A tryptophan in a loop, next to a strand edged with acidic and small hydrophobic residues, was the landmark of this binding site. The target was an actinomycete protein of the Asp23 family, or possibly one domain of it, and the binder was a nanobody. Every structure and every change in binding described here came from computation, and none was measured.

Target sequence: MSTPDDHPADLVAHAVLAVPGVLDLHGGAPGEVATYLPGRRVRGVRLLEPGCEVHVVLDWTAPLGDTTDRIRAALRPIVDAPVHVFVEDVAVSEGQHP

Starting nanobody, numbered sequentially rather than by an antibody scheme: QVQLQESGGGLVEAGGSLRLSCLGSGLTFSGLALGWFRQAPGKEREFVASISARRGIINYADSVKGRFTISRDNAKNTVYLQMSSLKPEDTAVYYCAGRGIVTPAVWGQGTQVTVSS

The two are predicted to dock like this:
């Protein structure tokens, strides 16, 4: 069986955070959206039967439609549809030069 | 029509403090990510500080962390940059910028900050 870092919620979180334009996973107020595991939680990920929800903070330069489509594509090999993407916030990250 | 206008720049001695303001018109700040950037002569524009659109997540460039504070007052459509412990290296034109989820970025015209040694 998988290690703690290989839980389906961990795989989802890693895949989402690898998408260009995603700055963070954020479930709103502390404890609102997360997958709760022994001794820890994966913030901004809720696994469903079927599918999942992911709650993200996007970089302000990220094209909204393209970025959410890439998130869904990145998650396709990991979870069944539907994948619900919630944009919780838009932020400016260090190193951006508009 | 959306406009951002910086104010509060000037000449200040090293170690001093200065407060920049950025007033928005033509749109409501409460839905915008807001940021401060700066550009010294001959250099690329660099990020200074930001506050996110909805949850107020704040970020600072490493070079200003602990010395500068960003804040916003949505009722006044204003974002502030409180600068303390100023160094000659902080000399630059400071710009504010804002962007919502579906709107293009808006930039101010800039305000000069000069820190003398």
């Amino acid at each position: 069986m998988s290690t703690p870092d290989d839980h389906p919620a961990d795989l989802v979180a890693h895949a989402v955070l690898a998408v260009p334009g995603v700055l963070d996973l954020h479930g709103g107020a502390p404890g609102e959206v997360a997958t709760y595991l022994p001794g820890r939680r994966v913030r901004g990920v809720r696994l469903l039967e079927p599918g999942c929800e992911v709650h993200v903070v996007l970089d302000w330069t990220a094209p909204l439609g393209d970025t959410t489509d890439r998130i869904r594509a990145a998650l396709r090999p990991i979870v069944d549809a539907p994948v619900h993407v919630f944009v919780e916030d838009v932020a400016v990250s260090e190193g951006q030069h508009p | 029509q959306v406009q951002l206008q910086e104010s509060g720049g000037g000449l200040v001695e090293a170690g001093g403090s200065l407060r920049l303001s950025c007033l928005g018109s033509g749109l409501t700040f409460s839905g915008l990510a807001l940021g401060w950037f700066r550009q010294a002569p001959g250099k690329e524009r660099e990020f200074v500080a930001s506050i996110s659109a909805r949850r107020g997540i704040i970020n600072y460039a490493d070079s200003v962390k602990g010395r500068f504070t960003i804040s916003r007052d949505n009722a006044k459509n204003t974002v502030y940059l409180q600068m303390s412990s100023l160094k000659p290296e902080d000399t630059a034109v400071y710009y504010c910028a804002g962007r919502g989820i579906v709107t293009p970025a808006v930039w101010g015209q800039g305000t000069q900050v000069t820190v003398s040694s």

In the starting model, the target's W60 lay against the binder's A33, F37, A97 and R99. The binder's CDR2 ran along the target segment from E88 to V92, making several hydrogen bonds to D89, while I101 in CDR3 rested on the target's L64 and V90. Each round was made from the current lead and compared with it.

When R54→S was introduced into the binder in the first round, predicted binding weakened. R54, in CDR2, had hydrogen-bonded to the target's D89 through its backbone. Serine could in principle do the same, but the variant had no reliable pose to inspect. The arginine's charge may have mattered beside the target's acidic E88 and D89.

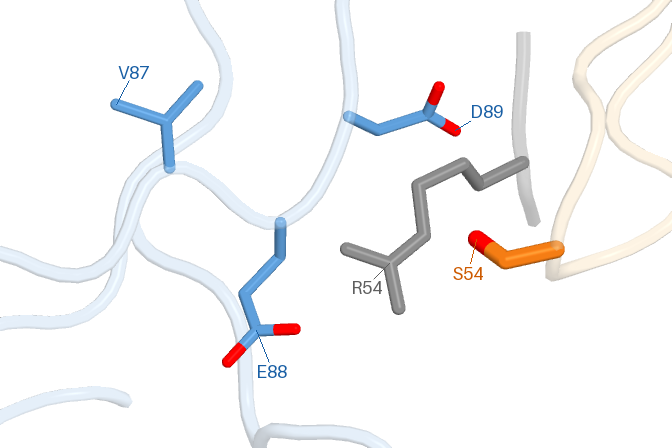
R54→S beside target V87, E88 and D89, with the old side chain gray, the new one orange and the target's residues blue. In every panel, a dashed line is a polar contact in that particular model; a bond that most other predictions lack is treated as absent in the text.

For this binder, R55→E was about neutral in predicted binding, and it was not kept. R55, also in CDR2, had formed a salt bridge with the target's E88 and lain against H26, G28 and D89. Glutamate gave up the bridge and the G28 contact but hydrogen-bonded to H26. Meanwhile the binder's R54 took over the bridge to E88, and its N59 reached the backbone of the target's V92. That compensation probably explains why a charge reversal cost so little.

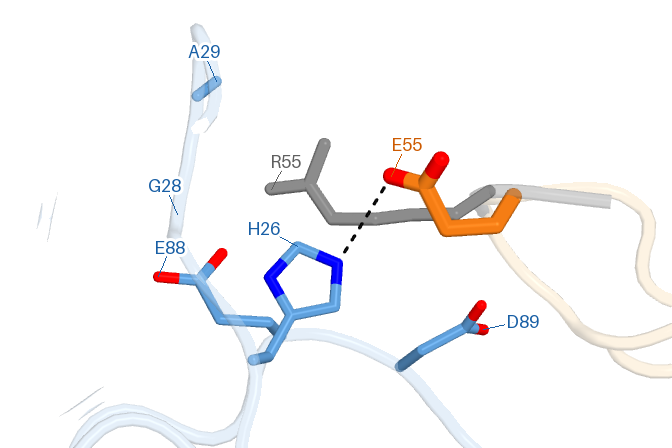
R55→E with target H26, G28, A29, E88 and D89.

With G31→K + I57→R + I58→T + V102→L, the binder's modelled hold on the target loosened. G31 in CDR1 and I58 in CDR2 had made no lasting contact, I57 had grazed the target's H26, V57 and D89, and V102 in CDR3 had brushed its L64. The variant could not be placed with confidence, so the contacts offered no explanation.

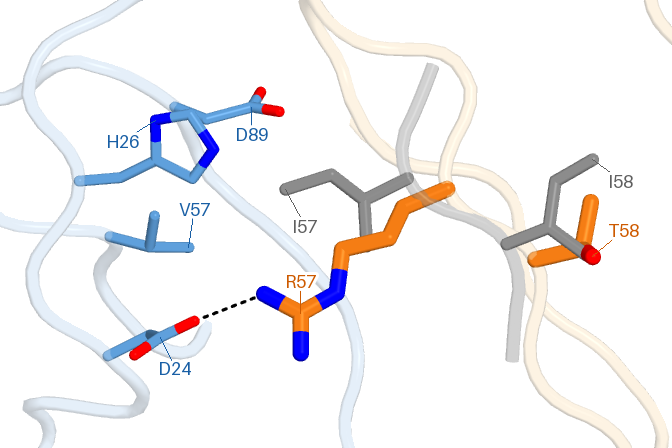
I57→R and I58→T near target D24, H26, V57 and D89.

I'd call S50→N, in the fourth round, a predicted loser for binding. This CDR2 serine had sat against the target's V92 and hydrogen-bonded to its backbone. No dependable pose emerged with asparagine, and my guess is that the larger amide fitted poorly so close to the target's main chain.

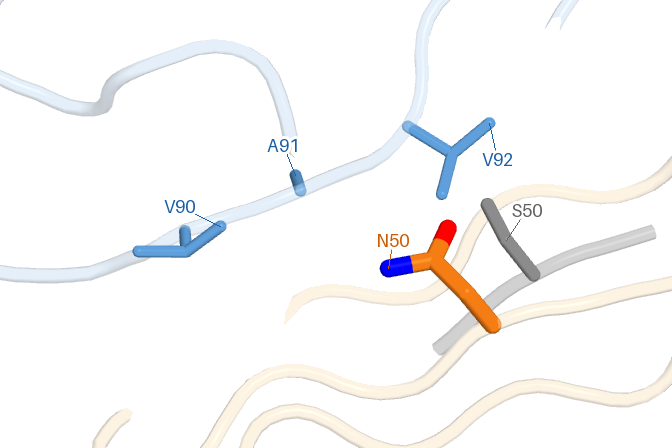
S50→N beside target V90, A91 and V92.

Binding was next evaluated for R54→E + R55→Y + G56→I + R99→N, which hurt it in the prediction. The set removed both CDR2 arginines from the target's acidic patch and added bulk at a glycine skimming D89. It also shortened R99 in CDR3, which had lain on the target's W60 and hydrogen-bonded to its backbone. With four changes and an uncertain pose, no single one could be blamed. The starting design remained the current lead.

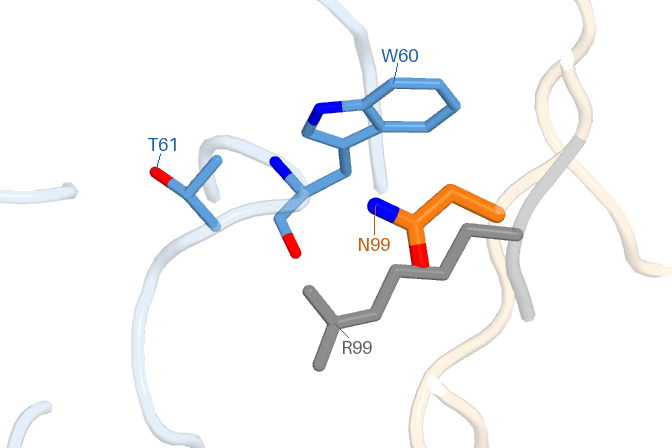
R99→N near target W60 and T61, with the variant laid onto the earlier design's pose.

When S50→K + R55→G + G98→A + R99→M went in, computed binding weakened, again without a trustworthy pose. Lysine put a long, charged chain where serine had met the target's V92, and glycine removed the side chain that had bridged to E88. In CDR3, alanine added a methyl near the target's W60, and methionine lacked arginine's hydrogen-bonding head. Any of these could have contributed.

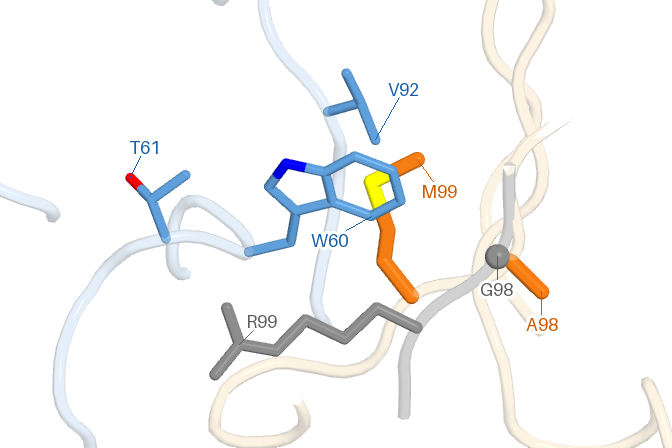
R99→M and G98→A near target W60, T61 and V92, with the variant laid onto the earlier design's pose.

In the seventh round, S52→H + R55→V + G56→R + V102→P hindered predicted binding. S52 in CDR2 had hydrogen-bonded to the target's D89 and sat against A91, a space that a histidine ring might overfill. Valine could not replace R55's salt bridge, while G56 and V102 had been only marginal contacts. The pose was too uncertain to separate these effects.

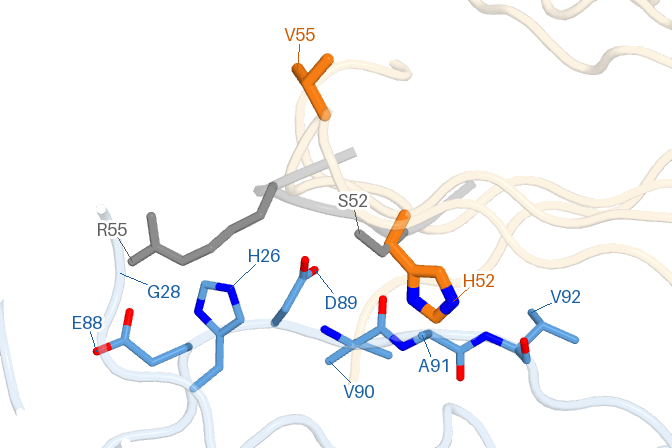
S52→H and R55→V with target H26, G28 and E88 through V92, the variant laid onto the earlier design's pose.

With N59→V + G98→S, the modelled hold tightened, and this pair became part of the current lead. Neither position did much directly. N59 in CDR2 had grazed the target's V92 and the valine made no stable contact, while serine in CDR3 brushed W60 as glycine had. Elsewhere, the binder's R55 formed a salt bridge with D89, its I101 reached V87 and its V102 settled on L64, although its F37 left the target's P98. The benefit may have come from a subtle reseating of the loops.

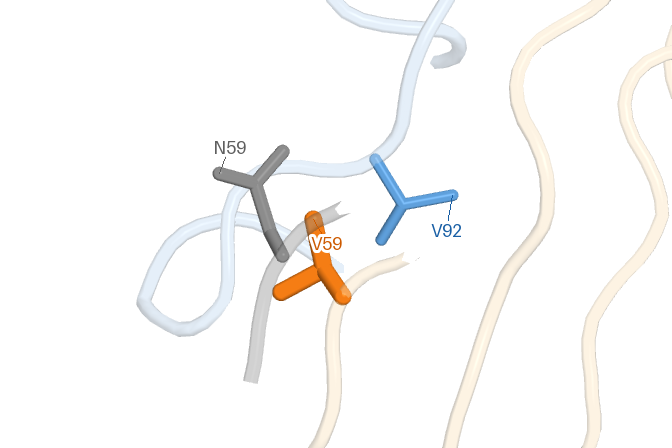
N59→V near target V92.

I'd call L34→F + G35→T + R55→Y + V102→S a winner by a large predicted margin, and all four were carried forward. In CDR1, neither L34 nor G35 had held a target contact, but threonine now packed against W60 and phenylalanine just reached it. Tyrosine traded the salt bridge to D89 for packing and a hydrogen bond with E88, while keeping the contacts with H26 and D89. Serine largely let go of L64.

The binder's framework F37 moved off the target's W60 and joined F47 on its P98, and the binder's R99 gained a hydrogen bond to the backbone of the target's D59. Filling the space beside the tryptophan and laying a polar ring by E88 were both plausible gains, but this round could not divide the credit. R55→Y had also been in the fifth round's set, so that loss had been a poor guide to the tyrosine itself.

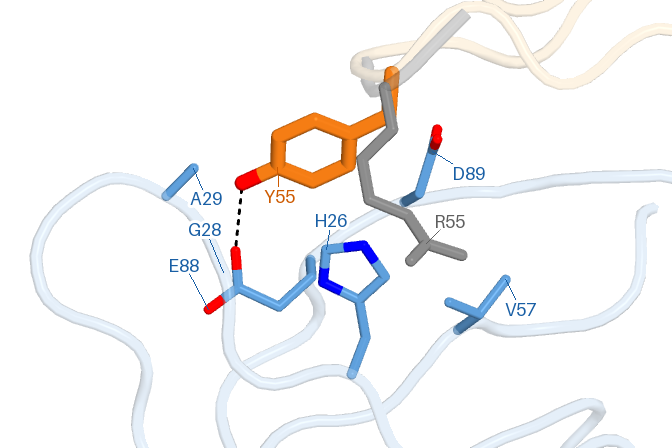
R55→Y with target H26, G28, A29, V57, E88 and D89.

Binding was then evaluated for A105→T, which was predicted to help and joined the current lead. Alanine and threonine at this CDR3 position both made only glancing contact with the target's W60, so the contacts did not explain the improvement.

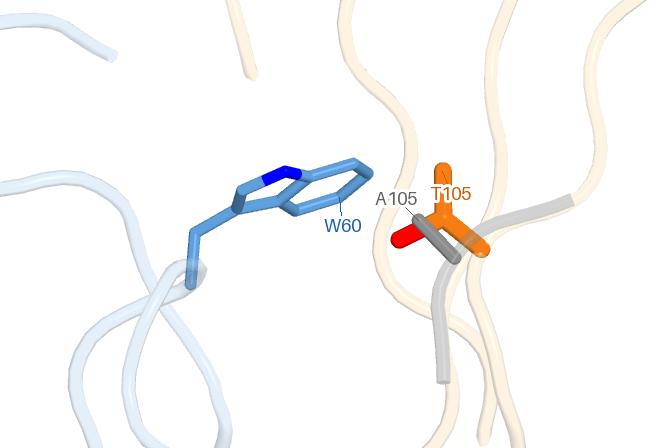
A105→T near target W60.

When F34→Y + S52→T + S98→R + T105→I was introduced, predicted binding weakened sharply. Tyrosine lost the light touch on the target's W60, threonine kept serine's contacts with D89 and A91, and arginine still only brushed W60. Isoleucine actually gained packing on W60 and T61, as did the binder's Y55 on A29. However, the binder's A33, F47 and S50 lost their packing on V90, P98 and V92, respectively. Four larger side chains together may have disturbed the wider fit.

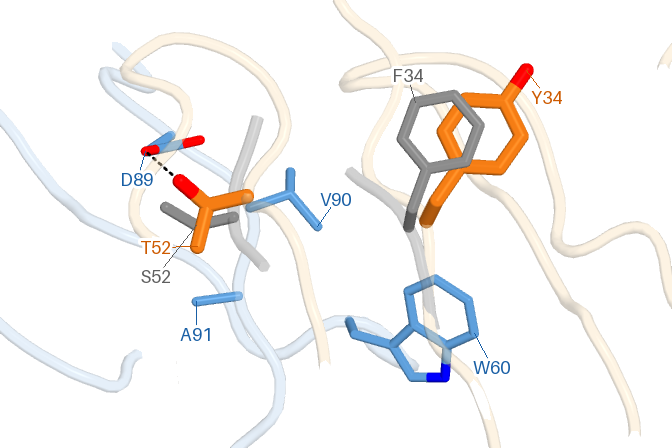
S52→T and F34→Y with target W60, D89, V90 and A91.

I57→L, in the twelfth round, was roughly binding-neutral in the model and was not adopted. The CDR2 isoleucine had by then come to rest on the target's A91, whereas leucine only skimmed A91 and D89. That small contact seemed to contribute little.

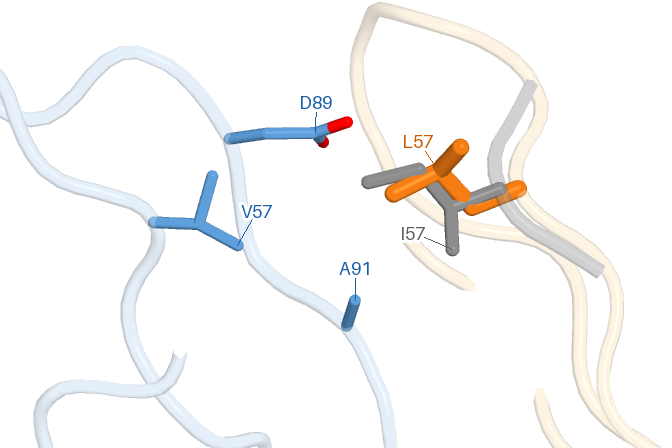
I57→L near target V57, D89 and A91.

With R54→G, the predicted hold loosened. In the current lead, R54 formed a salt bridge with the target's E88 and lay against D89. Glycine kept only the backbone hydrogen bond to D89. Together with the earlier loss for serine, this suggested that the long, positive side chain was itself useful against the acidic pair.

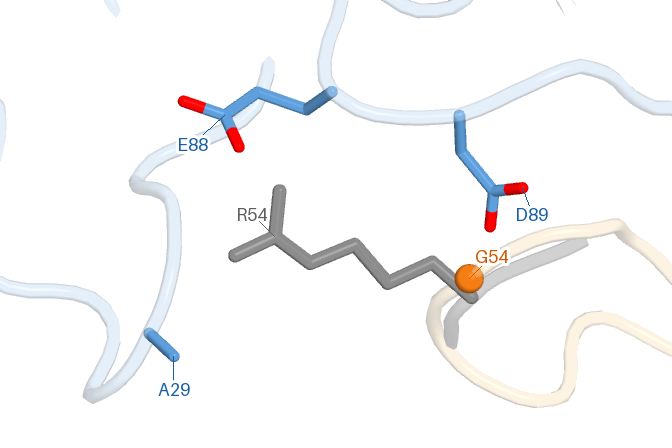
R54→G with target A29, E88 and D89.

I'd call S98→G + T105→D a heavy loser in predicted binding. Glycine grazed the target's W60 as serine had, but aspartate lost touch with it. The binder's F47 and V59 came off the target's P98 and V92, its I57 shifted from A91 to V57, and its Y55 picked up A29. The binder's D62 also came close to the like-charged E94 of the target. Extra negative charge may have suited this acidic site poorly, but undoing the earlier G98→S could equally have mattered.

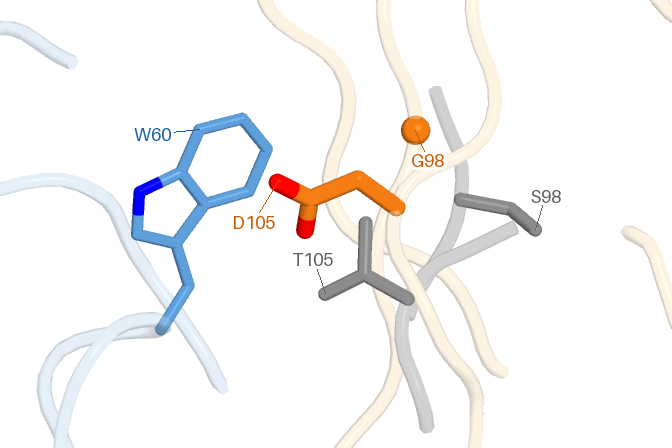
T105→D and S98→G near target W60.

Binding was evaluated for Y55→L, which hurt it in the model. The tyrosine had spread across the target's H26, G28, E88 and D89, hydrogen-bonding to E88 and the backbone of A29. Leucine kept the H26 and D89 contacts but lost the rest. The binder's V59 also left V92, while its I101 gained D89. Since arginine and glutamate had been about equivalent here and both made polar contacts, I inferred that hydrogen bonding mattered more than any particular charge.

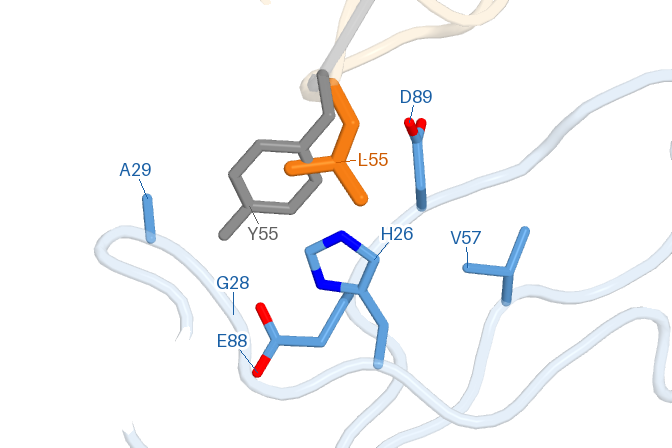
Y55→L with target H26, G28, A29, V57, E88 and D89.

When A53→S + I101→P was introduced, computed binding weakened. In CDR2, serine added a hydrogen bond to the target's D89 but lost alanine's main-chain pairing with V90. In CDR3, proline stayed on V87 and V90 but no longer reached L64. The binder's R99 lost its bond to the target's D59, although its V59 gained contact with the target's H97. Either substitution could have been responsible.

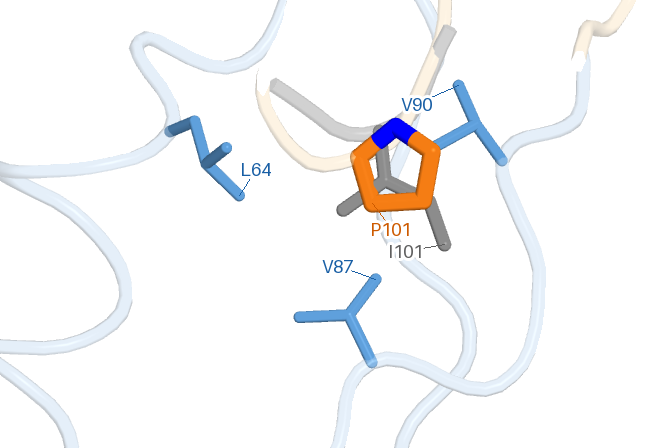
I101→P against target L64, V87 and V90.

For this binder, I101→W greatly hindered predicted binding. Tryptophan touched the same target residues as isoleucine, namely L64, V87 and V90. Yet the binder's R99 again lost the backbone of the target's D59, and its V59 came off V92. The ring was probably too large for this hydrophobic patch and displaced other parts of the interface.

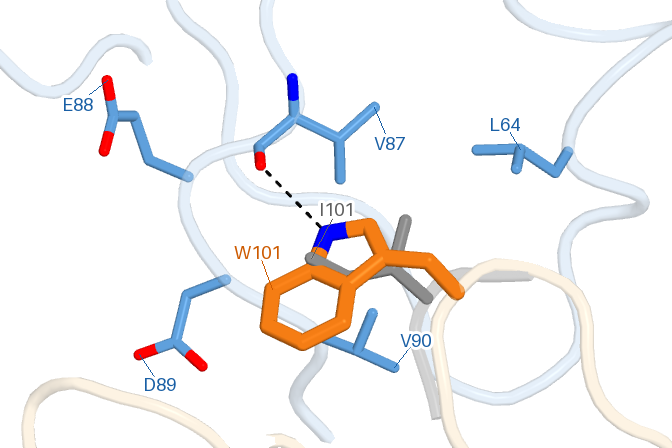
I101→W with target L64 and V87 through V90.

The best design overall was the one reached in the tenth round, carrying L34→F + G35→T + R55→Y + N59→V + G98→S + V102→S + A105→T. It was predicted to bind far better than the start, with a confidently modelled interface.

Its sequence: QVQLQESGGGLVEAGGSLRLSCLGSGLTFSGLAFTWFRQAPGKEREFVASISARYGIIVYADSVKGRFTISRDNAKNTVYLQMSSLKPEDTAVYYCASRGISTPTVWGQGTQVTVSS

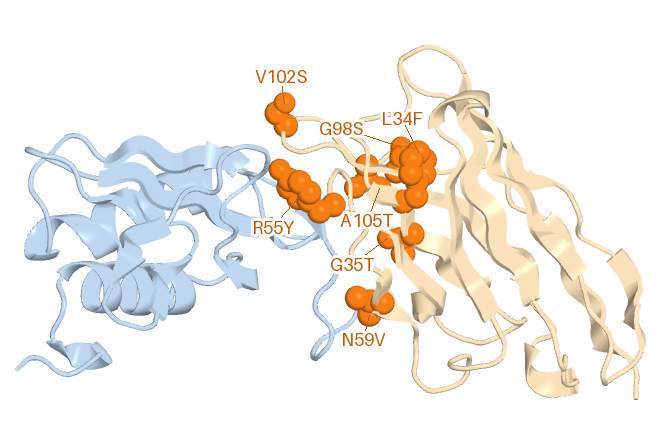
The whole final complex, with the target pale blue, the binder pale orange and the side chains that differ from the start as orange spheres.

The predictions favored a binder that surrounded the target's W60 with the small side chains of A33, T35 and A97, plus an R99 that also hydrogen-bonded to the target backbone at D59, W60 and A62. Along the target's E88 to V92, they favored small residues at binder positions 50, 52 and 53, an arginine at 54 to pair with E88, and a tyrosine at 55 offering both a flat surface and hydrogen bonds. Isoleucine at binder position 101 suited the target's L64, V87 and V90, while the binder's F37, F47 and V59 covered the stretch from V92 to P98. Threonine was preferred to alanine at binder position 105, for no evident reason.

The predictions disfavored removing the binder's arginine at 54, enlarging its serine at 50, replacing its tyrosine at 55 with leucine, and putting a large aromatic ring at 101. More tentatively, since these came only in combinations, they argued against disturbing the main-chain pairing with the target's V90 or placing an acid near its W60.